Side-chain changes in an antibody Fv against quinol monooxygenase YgiN

A lysine on a helix of the bacterial quinol monooxygenase YgiN offers an antibody both a charged tip to pair with and a hydrocarbon stem to lean against. The design studied here sits over that lysine. All structures and outcomes are computed rather than measured, with each change judged from a prediction of the interface.

Target: MKSFLFTLAAAFLLMTTAPAAEAPYRHVVLFKFKDSASPEQVQDIEKAFGELATKIDTVKGYEWGINVSPEGLNDGFTHCFFVTFADKAGLEVYLPHAAHQEFVKQLKPLLDKVCVVDYVAK

Starting design: VH: QVQLVQSGAEVKKPGASVKVSCKAFGYNFIFYNIHWVRQAPGQGLEWVGWIDPLINLTRYAQKFQGRVTMTRDTSISTAYMELSRLRSDDTAVYYCARGIDPSSSGSFDYWGQGTMVTVSS VL: DIQMTQSPSSVSASVGDRVTIACQASQSGDYVYNWYQQRPGKAPQLLIYKATNLQSGVPSRFSGSGSGTDFTLTINSLQPEDFATYYCQQANDDLSTFGGGTKLEIK

Co-folded model of the target and the binder:
Amino acid sequence: MKSFLFTLAAAFLLMTTAPAAEAPYRHVVLFKFKDSASPEQVQDIEKAFGELATKIDTVKGYEWGINVSPEGLNDGFTHCFFVTFADKAGLEVYLPHAAHQEFVKQLKPLLDKVCVVDYVAK
Amino acid sequence: QVQLVQSGAEVKKPGASVKVSCKAFGYNFIFYNIHWVRQAPGQGLEWVGWIDPLINLTRYAQKFQGRVTMTRDTSISTAYMELSRLRSDDTAVYYCARGIDPSSSGSFDYWGQGTMVTVSS
Amino acid sequence: DIQMTQSPSSVSASVGDRVTIACQASQSGDYVYNWYQQRPGKAPQLLIYKATNLQSGVPSRFSGSGSGTDFTLTINSLQPEDFATYYCQQANDDLSTFGGGTKLEIK
Repeated sequence: MKSFLFTLAAAFLLMTTAPAAEAPYRHVVLFKFKDSASPEQVQDIEKAFGELATKIDTVKGYEWGINVSPEGLNDGFTHCFFVTFADKAGLEVYLPHAAHQEFVKQLKPLLDKVCVVDYVAK
Repeated sequence: QVQLVQSGAEVKKPGASVKVSCKAFGYNFIFYNIHWVRQAPGQGLEWVGWIDPLINLTRYAQKFQGRVTMTRDTSISTAYMELSRLRSDDTAVYYCARGIDPSSSGSFDYWGQGTMVTVSS
Repeated sequence: DIQMTQSPSSVSASVGDRVTIACQASQSGDYVYNWYQQRPGKAPQLLIYKATNLQSGVPSRFSGSGSGTDFTLTINSLQPEDFATYYCQQANDDLSTFGGGTKLEIK
């Protein structure tokens, strides 16, 4: 009788000690493009970033948008790209990935400035 | 105007390491690769590798794999090259140079003044 | 291994002469080809990029030509300040290889 209760308690402990999903790692990237960048060139970057997110297996979430903030506190940044990884190791695969390198080569000639905010979700 | 300013001359013993700095002025440091090229006395130019300061990605010539480390500090627009386990044939002037084009970097349009590294027993 | 064979290794010429320096790559491919000038005791300076493009500030007496694996640098009407060593370069994102250099001496 005691061994059956210990087996149930061990099974319950295994269920309660199943690892909680680690808090996601968020990689938030803001762009301001050069005045010389054409609308077509900017659209090419928007499309290329979305394709990049599908090419790299550690990307678990992706969204982006145009900055429509009304408060006048955006420092000229126009684009926000919000990339989610399961953990920091996902970012460490992403950054040197060949697809990311090709994207960065396409991006750099068009950028005026960039801001990157990385955090672990609370 | 674009300028690359390197750290001063170094004298080292065999087996030591050296770290050369390259500070960038007059352009946005993170958007252009920094290459390192060395020249032994009386000899030609030898490419060592590059760093992409935006994503902290490096590429090294096969000859230097395992002995060279390239880093940067974006807050002060500075690139570094560290060469370890020095030997006498590492005696050279070490140059940093900027890639001409943010999208590709095979041509080097601006060069630092060079840093003489002497390795002698 | 990619090699750049540069010739001649040295040349002596007079002011006003036309000088041609040649480079041959061991392999063709998706490469750019460049020419650099190095004056004694100075860092190299870019003269020609992507085989034929004159870098800003470089005198028009310098020109580059070539295709495939054969590339040349030409100096028309040589000037005293052209005393230097000249290097060709083959490069892509992964690899950069310089020629052995050509020392140009002014008579």

The prefixes H: and L: mark the antibody's heavy and light chains, and unprefixed residues belong to the target. Numbering runs sequentially along each chain.

At the start, that lysine, Lys108, forms a salt bridge with H:Asp52 and a hydrogen bond with H:Asn33, flanked by H:Leu54 and H:Pro102. Nearby, Lys105 pairs with L:Asp93.

Round 1. H:Phe31Met replaces a CDR-H1 ring lying against Leu111 and Asp112, while H:Ser103Trp enlarges a CDR-H3 residue that grazes Lys105 and Pro109. The pair ranks about level with the start and is not kept. The methionine meets Lys108 and Leu111 and the tryptophan meets Pro109, but H:Arg59 loses its hydrogen bond to Gln101, so gains and losses may cancel.

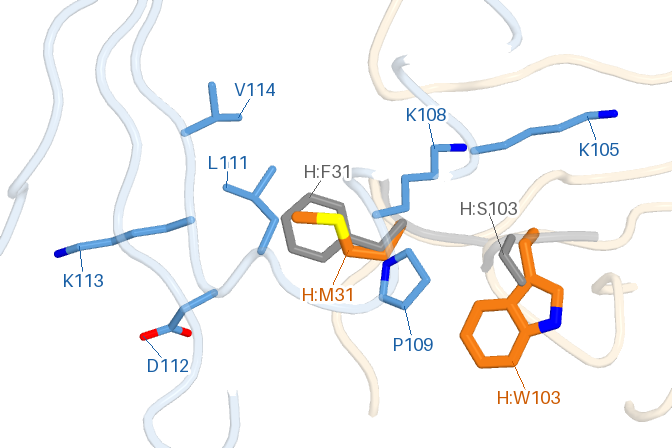
H:Phe31Met and H:Ser103Trp near Lys108, Pro109 and Leu111, with old side chains gray, new ones orange and target residues blue. These views use one predicted model apiece and draw its polar contacts as dashes; the text counts only contacts that most of the models share.

Round 2. In CDR-H2, H:Leu54Asn and H:Leu57Asp replace leucines that touch Lys108, and Pro96 and Gln101, respectively. The variant ranks far lower. It cannot be placed reliably on the target, perhaps because polar groups suit this stretch less well than nonpolar ones.

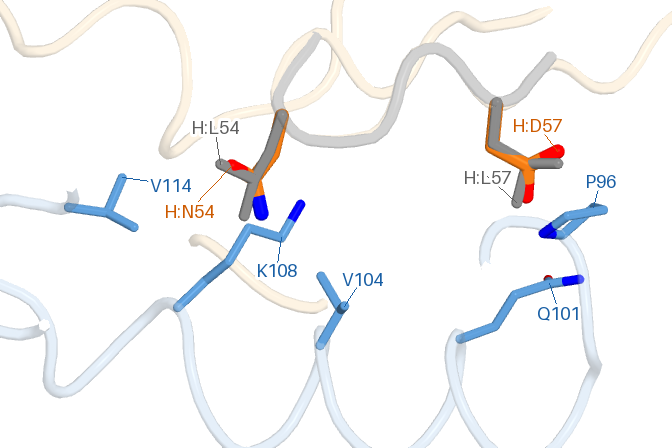
H:Leu54Asn and H:Leu57Asp overlaid on the earlier design's pose, near Pro96, Gln101 and Lys108.

Round 3. H:Phe31Arg puts a positive charge where the ring touches Leu111 and Asp112. The calculation is essentially indifferent, and the starting design stays. The arginine hydrogen-bonds to the Leu111 backbone, and H:Asn28 and H:Leu54 gain contacts. The like charge of nearby Lys34 and loss of the H:Arg59 bond to Gln101 may offset this.

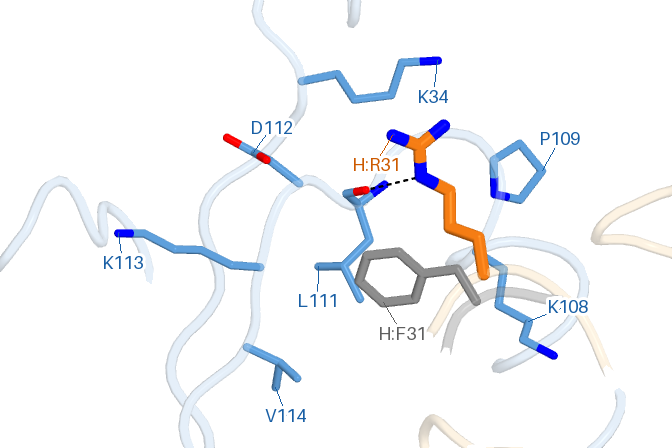
H:Phe31Arg near Lys34, Lys108 and Leu111.

Round 4. H:Phe31Ile swaps the same ring for a branched aliphatic group, alongside L:Asp94Asn at a CDR-L3 position without lasting target contact. The pair is computed to be favorable and becomes the best design so far. The isoleucine rests on Lys108 and Leu111, and H:Asn28 gains a hydrogen bond to the Asp112 backbone. A closer CDR-H1 fit is plausible, although L:Asn94, still off the target, could contribute indirectly.

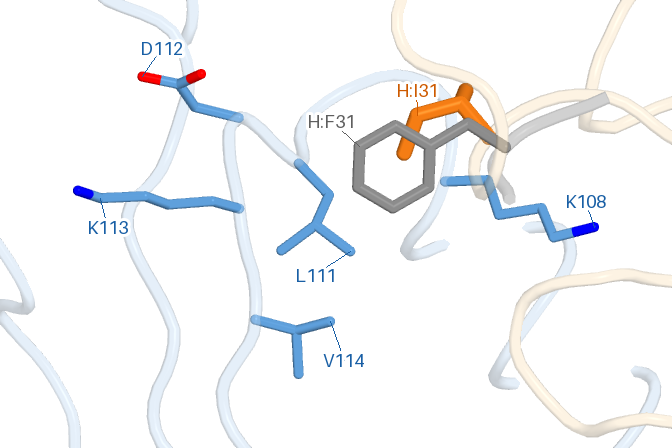
H:Phe31Ile near Lys108, Leu111 and Asp112.

Round 5. H:Ile55Met alters the CDR-H2 contact with His100 and Val104, and H:Arg59Ser shortens a residue that now only brushes Gln101. Together they underperform badly in silico. The methionine keeps the same partners, but the serine falls short of the target and H:Ile31 slips off Lys108. Either the more flexible side chain or the missing arginine could be responsible.

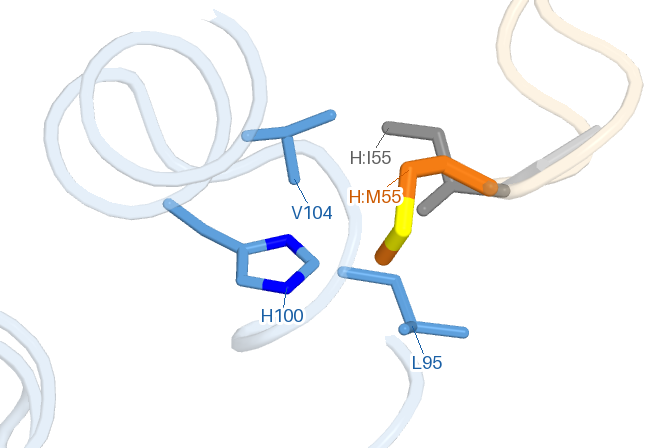
H:Ile55Met near Leu95, His100 and Val104.

Round 6. H:Ile31Trp and H:Ser103Trp replace the isoleucine on Lys108 and Leu111 and the serine now against Lys105. The calculation strongly disfavors them. No dependable pose emerges, suggesting that the added bulk is hard to accommodate.

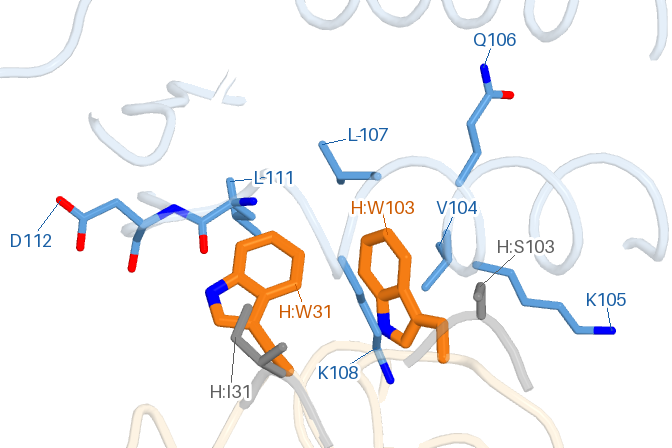
H:Ile31Trp and H:Ser103Trp overlaid on the earlier design's pose, near Lys105, Lys108 and Leu111.

Round 7. H:Leu57Met changes the residue against Pro96 and Gln101, and H:Pro102Trp changes the CDR-H3 residue against Lys108 and Pro109. This variant ranks lower. Both keep their partners, so the contacts do not explain the drop, though losing proline's rigidity might.

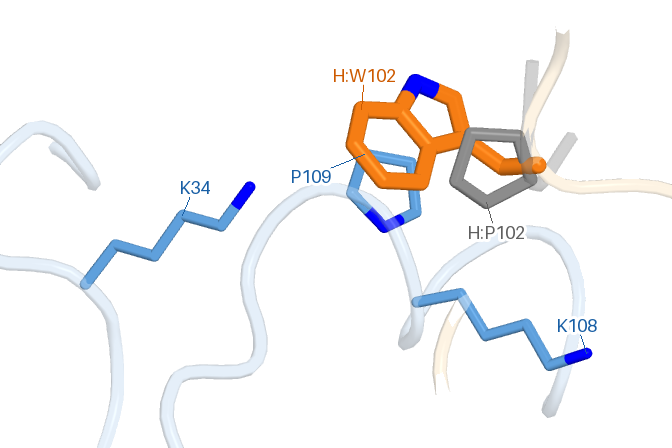
H:Pro102Trp near Lys34, Lys108 and Pro109.

Round 8. H:Asp52Ser removes the carboxylate paired with Lys108, while H:Leu54Tyr enlarges a residue touching Lys108 and Leu111. The result is expected to be a much weaker binder. Its placement is uncertain, and the lost salt bridge is a likely cause, but the tyrosine may also crowd the site.

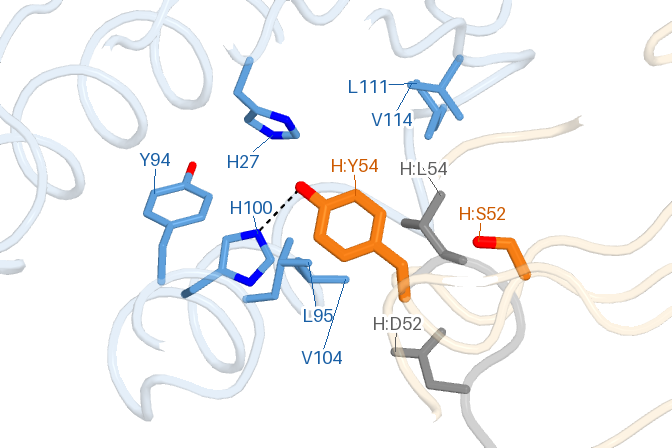
H:Asp52Ser and H:Leu54Tyr near His100, Val104 and Leu111.

Round 9. H:Ile30Asp charges a CDR-H1 position that skims Lys108 and Val114. The change is computed to be unfavorable. The aspartate only grazes Val114 and forms no salt bridge with Lys108, so it may pay for shedding water without gaining a partner.

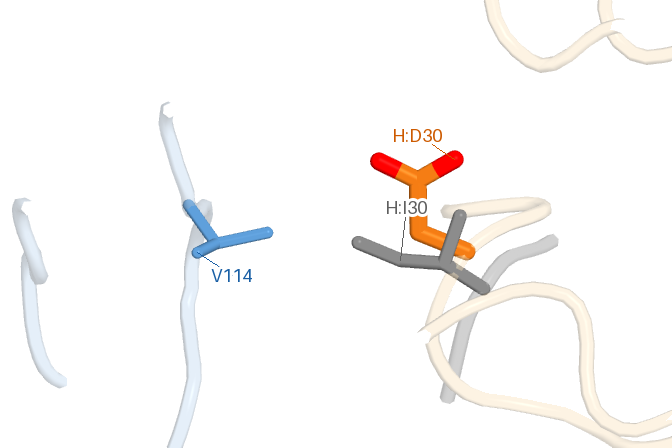
H:Ile30Asp near Val114.

Round 10. H:Asp52Arg reverses the charge facing Lys108, and H:Pro102Trp again replaces the proline on Lys108 and Pro109. The pair ranks far below the best design so far. The prediction settles on no clear arrangement, which would fit repulsion from Lys108, possibly compounded by the tryptophan.

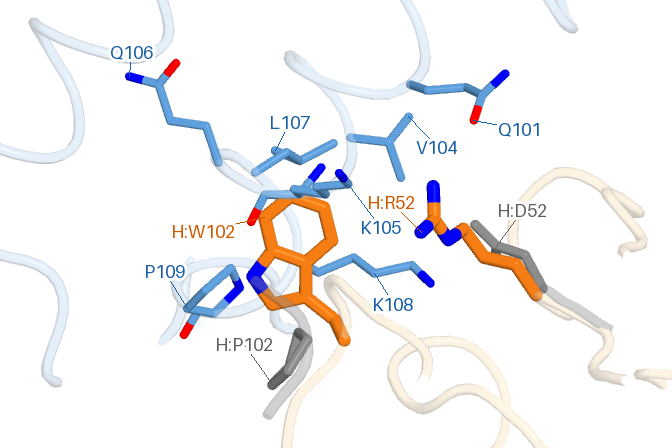
H:Asp52Arg and H:Pro102Trp overlaid on the earlier design's pose, near Lys105, Lys108 and Pro109.

Round 11. H:Leu57Val trims the side chain lying on Pro96 and Gln101. It outperforms the best design so far in silico and is carried forward. The valine keeps Pro96 and releases Gln101, suggesting that a compact nonpolar group is enough beside the proline ring.

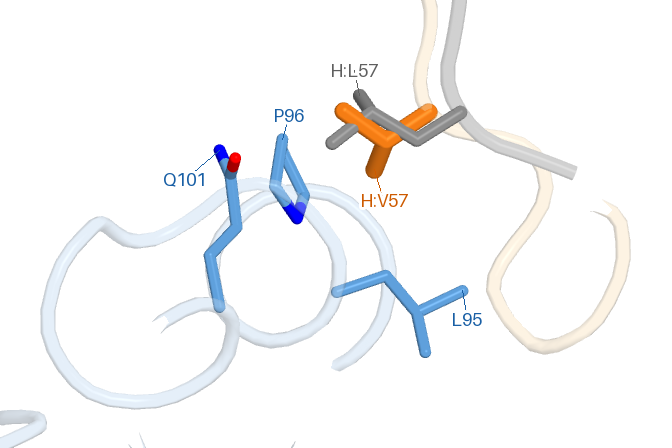
H:Leu57Val near Leu95, Pro96 and Gln101.

Round 12. H:Ile55Met revisits the contact with His100 and Val104, now with H:Ser103Asp at a serine lightly touching Lys105 and Pro109. The combination is computed to be highly unfavorable. There is no trustworthy pose to inspect. The methionine is suspect because round 5 shares it, but it is never tested alone.

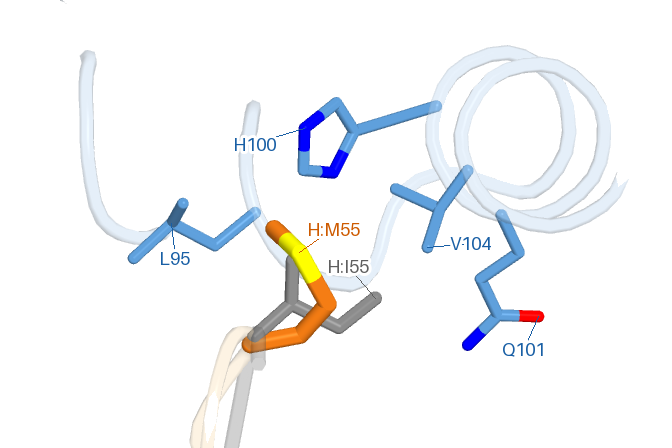
H:Ile55Met near His100, Gln101 and Val104.

Round 13. H:Ile31Tyr replaces an isoleucine that touches Lys108 and Leu111 and bonds to Lys108 through its own backbone, while H:Trp50His shrinks a CDR-H2 ring grazing Gln101. The variant ranks much lower. The tyrosine hydrogen-bonds to the Asp112 and Lys113 backbone but leaves Lys108, and H:Asn28 loses its bond to Asp112. This may be a poor trade, or the tryptophan may be needed to support its loop.

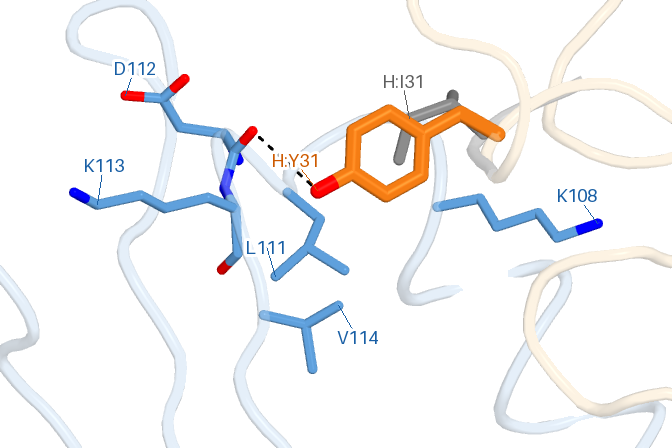
H:Ile31Tyr near Lys108, Asp112 and Lys113.

Round 14. H:Asn28Tyr replaces the CDR-H1 residue bonded to the Asp112 backbone, and H:Ser103Leu enlarges the serine at the edge of Lys105 and Pro109. The pair is heavily disfavored by the calculation. The tyrosine lies along Asp112 and Lys113 and bonds to the Val114 backbone, while the leucine presses on Lys105 and Pro109. The extra contact apparently cannot replace what the smaller polar residues provide.

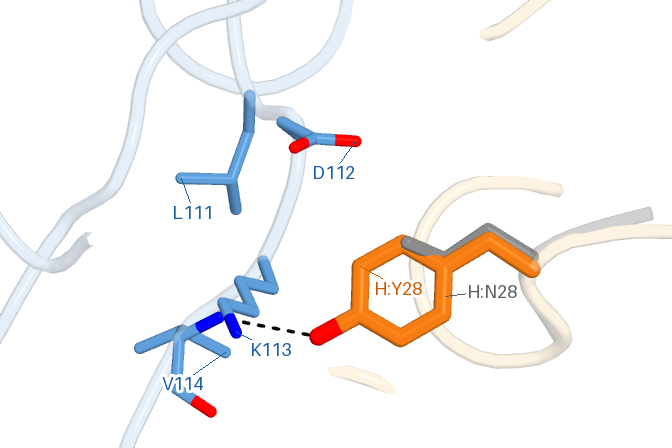
H:Asn28Tyr near Asp112, Lys113 and Val114.

Round 15. H:Ile31Gln makes the side chain on Lys108 and Leu111 polar. A weaker binder is expected. The glutamine hydrogen-bonds to the backbone of both residues, which seems to be worth less than isoleucine's nonpolar fit.

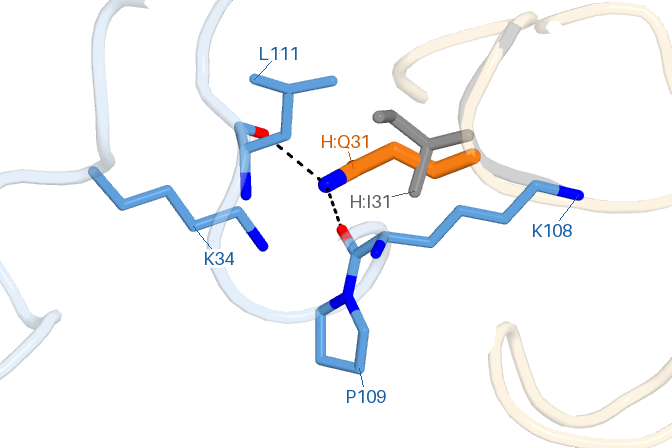
H:Ile31Gln near Lys34, Lys108 and Leu111.

Round 16. H:Gly99Ala and H:Ser105Asn alter CDR-H3 residues with no persistent target contact. The calculation favors the pair, and both join the best design so far. Neither new residue engages the target, but H:Ser103 gains a hydrogen bond to the backbone of the target's Lys105. The changes may act by shaping or steadying the loop.

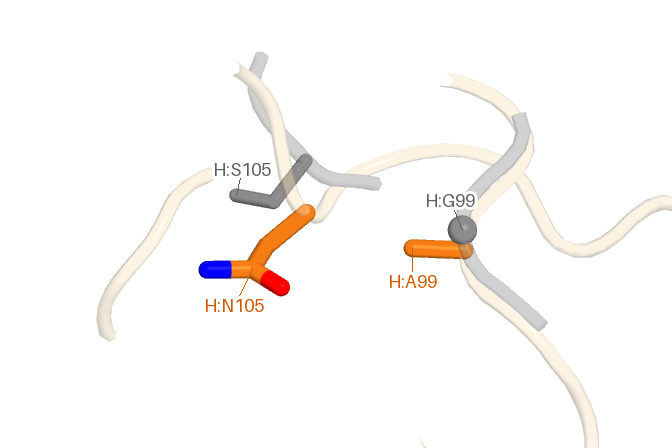
H:Gly99Ala and H:Ser105Asn, with no target residue close enough to draw.

Round 17. H:Ile31Leu moves the branch point of the residue on Lys108 and Leu111, and L:Ala91Ser alters a CDR-L3 position that makes no regular contact. The ranking is about unchanged, and neither is kept. The leucine holds only Leu111, the serine stays off the target, and H:Ser103 loses its bond to Lys105. The contacts do not explain why these losses cost so little.

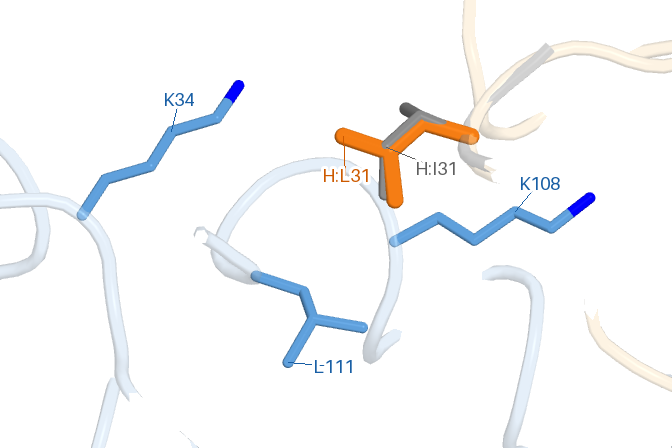
H:Ile31Leu near Lys34, Lys108 and Leu111.

The best design overall comes from round 16 and carries H:Phe31Ile, H:Leu57Val, H:Gly99Ala, H:Ser105Asn and L:Asp94Asn. It ranks far higher than the start, and its interface is predicted with confidence.

Final design: VH: QVQLVQSGAEVKKPGASVKVSCKAFGYNFIIYNIHWVRQAPGQGLEWVGWIDPLINVTRYAQKFQGRVTMTRDTSISTAYMELSRLRSDDTAVYYCARAIDPSSNGSFDYWGQGTMVTVSS VL: DIQMTQSPSSVSASVGDRVTIACQASQSGDYVYNWYQQRPGKAPQLLIYKATNLQSGVPSRFSGSGSGTDFTLTINSLQPEDFATYYCQQANDNLSTFGGGTKLEIK

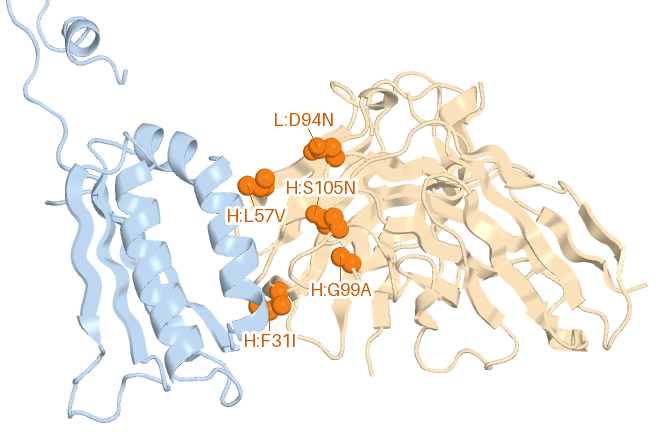
The final complex, with the target pale blue, the binder pale orange and side chains that differ from the start as orange spheres.

The predictions favor a binder that surrounds Lys108, with acidic H:Asp52 and polar H:Asn33 bonding to it and nonpolar H:Ile31, H:Leu54 and H:Pro102 alongside. Lys105 is met by acidic L:Asp93 and small, polar H:Ser103, while H:Asn28 holds the Asp112 backbone. Compact branched side chains suit the rest: H:Ile55 on His100 and Val104, and H:Val57 on Leu95 and Pro96.

The predictions disfavor aspartate at H:30 and prefer isoleucine to glutamine at H:31. On the less certain evidence of paired changes, they also argue against removing H:Asp52, making H:54 and H:57 polar, putting methionine at H:55, or adding large aromatic rings around Lys108.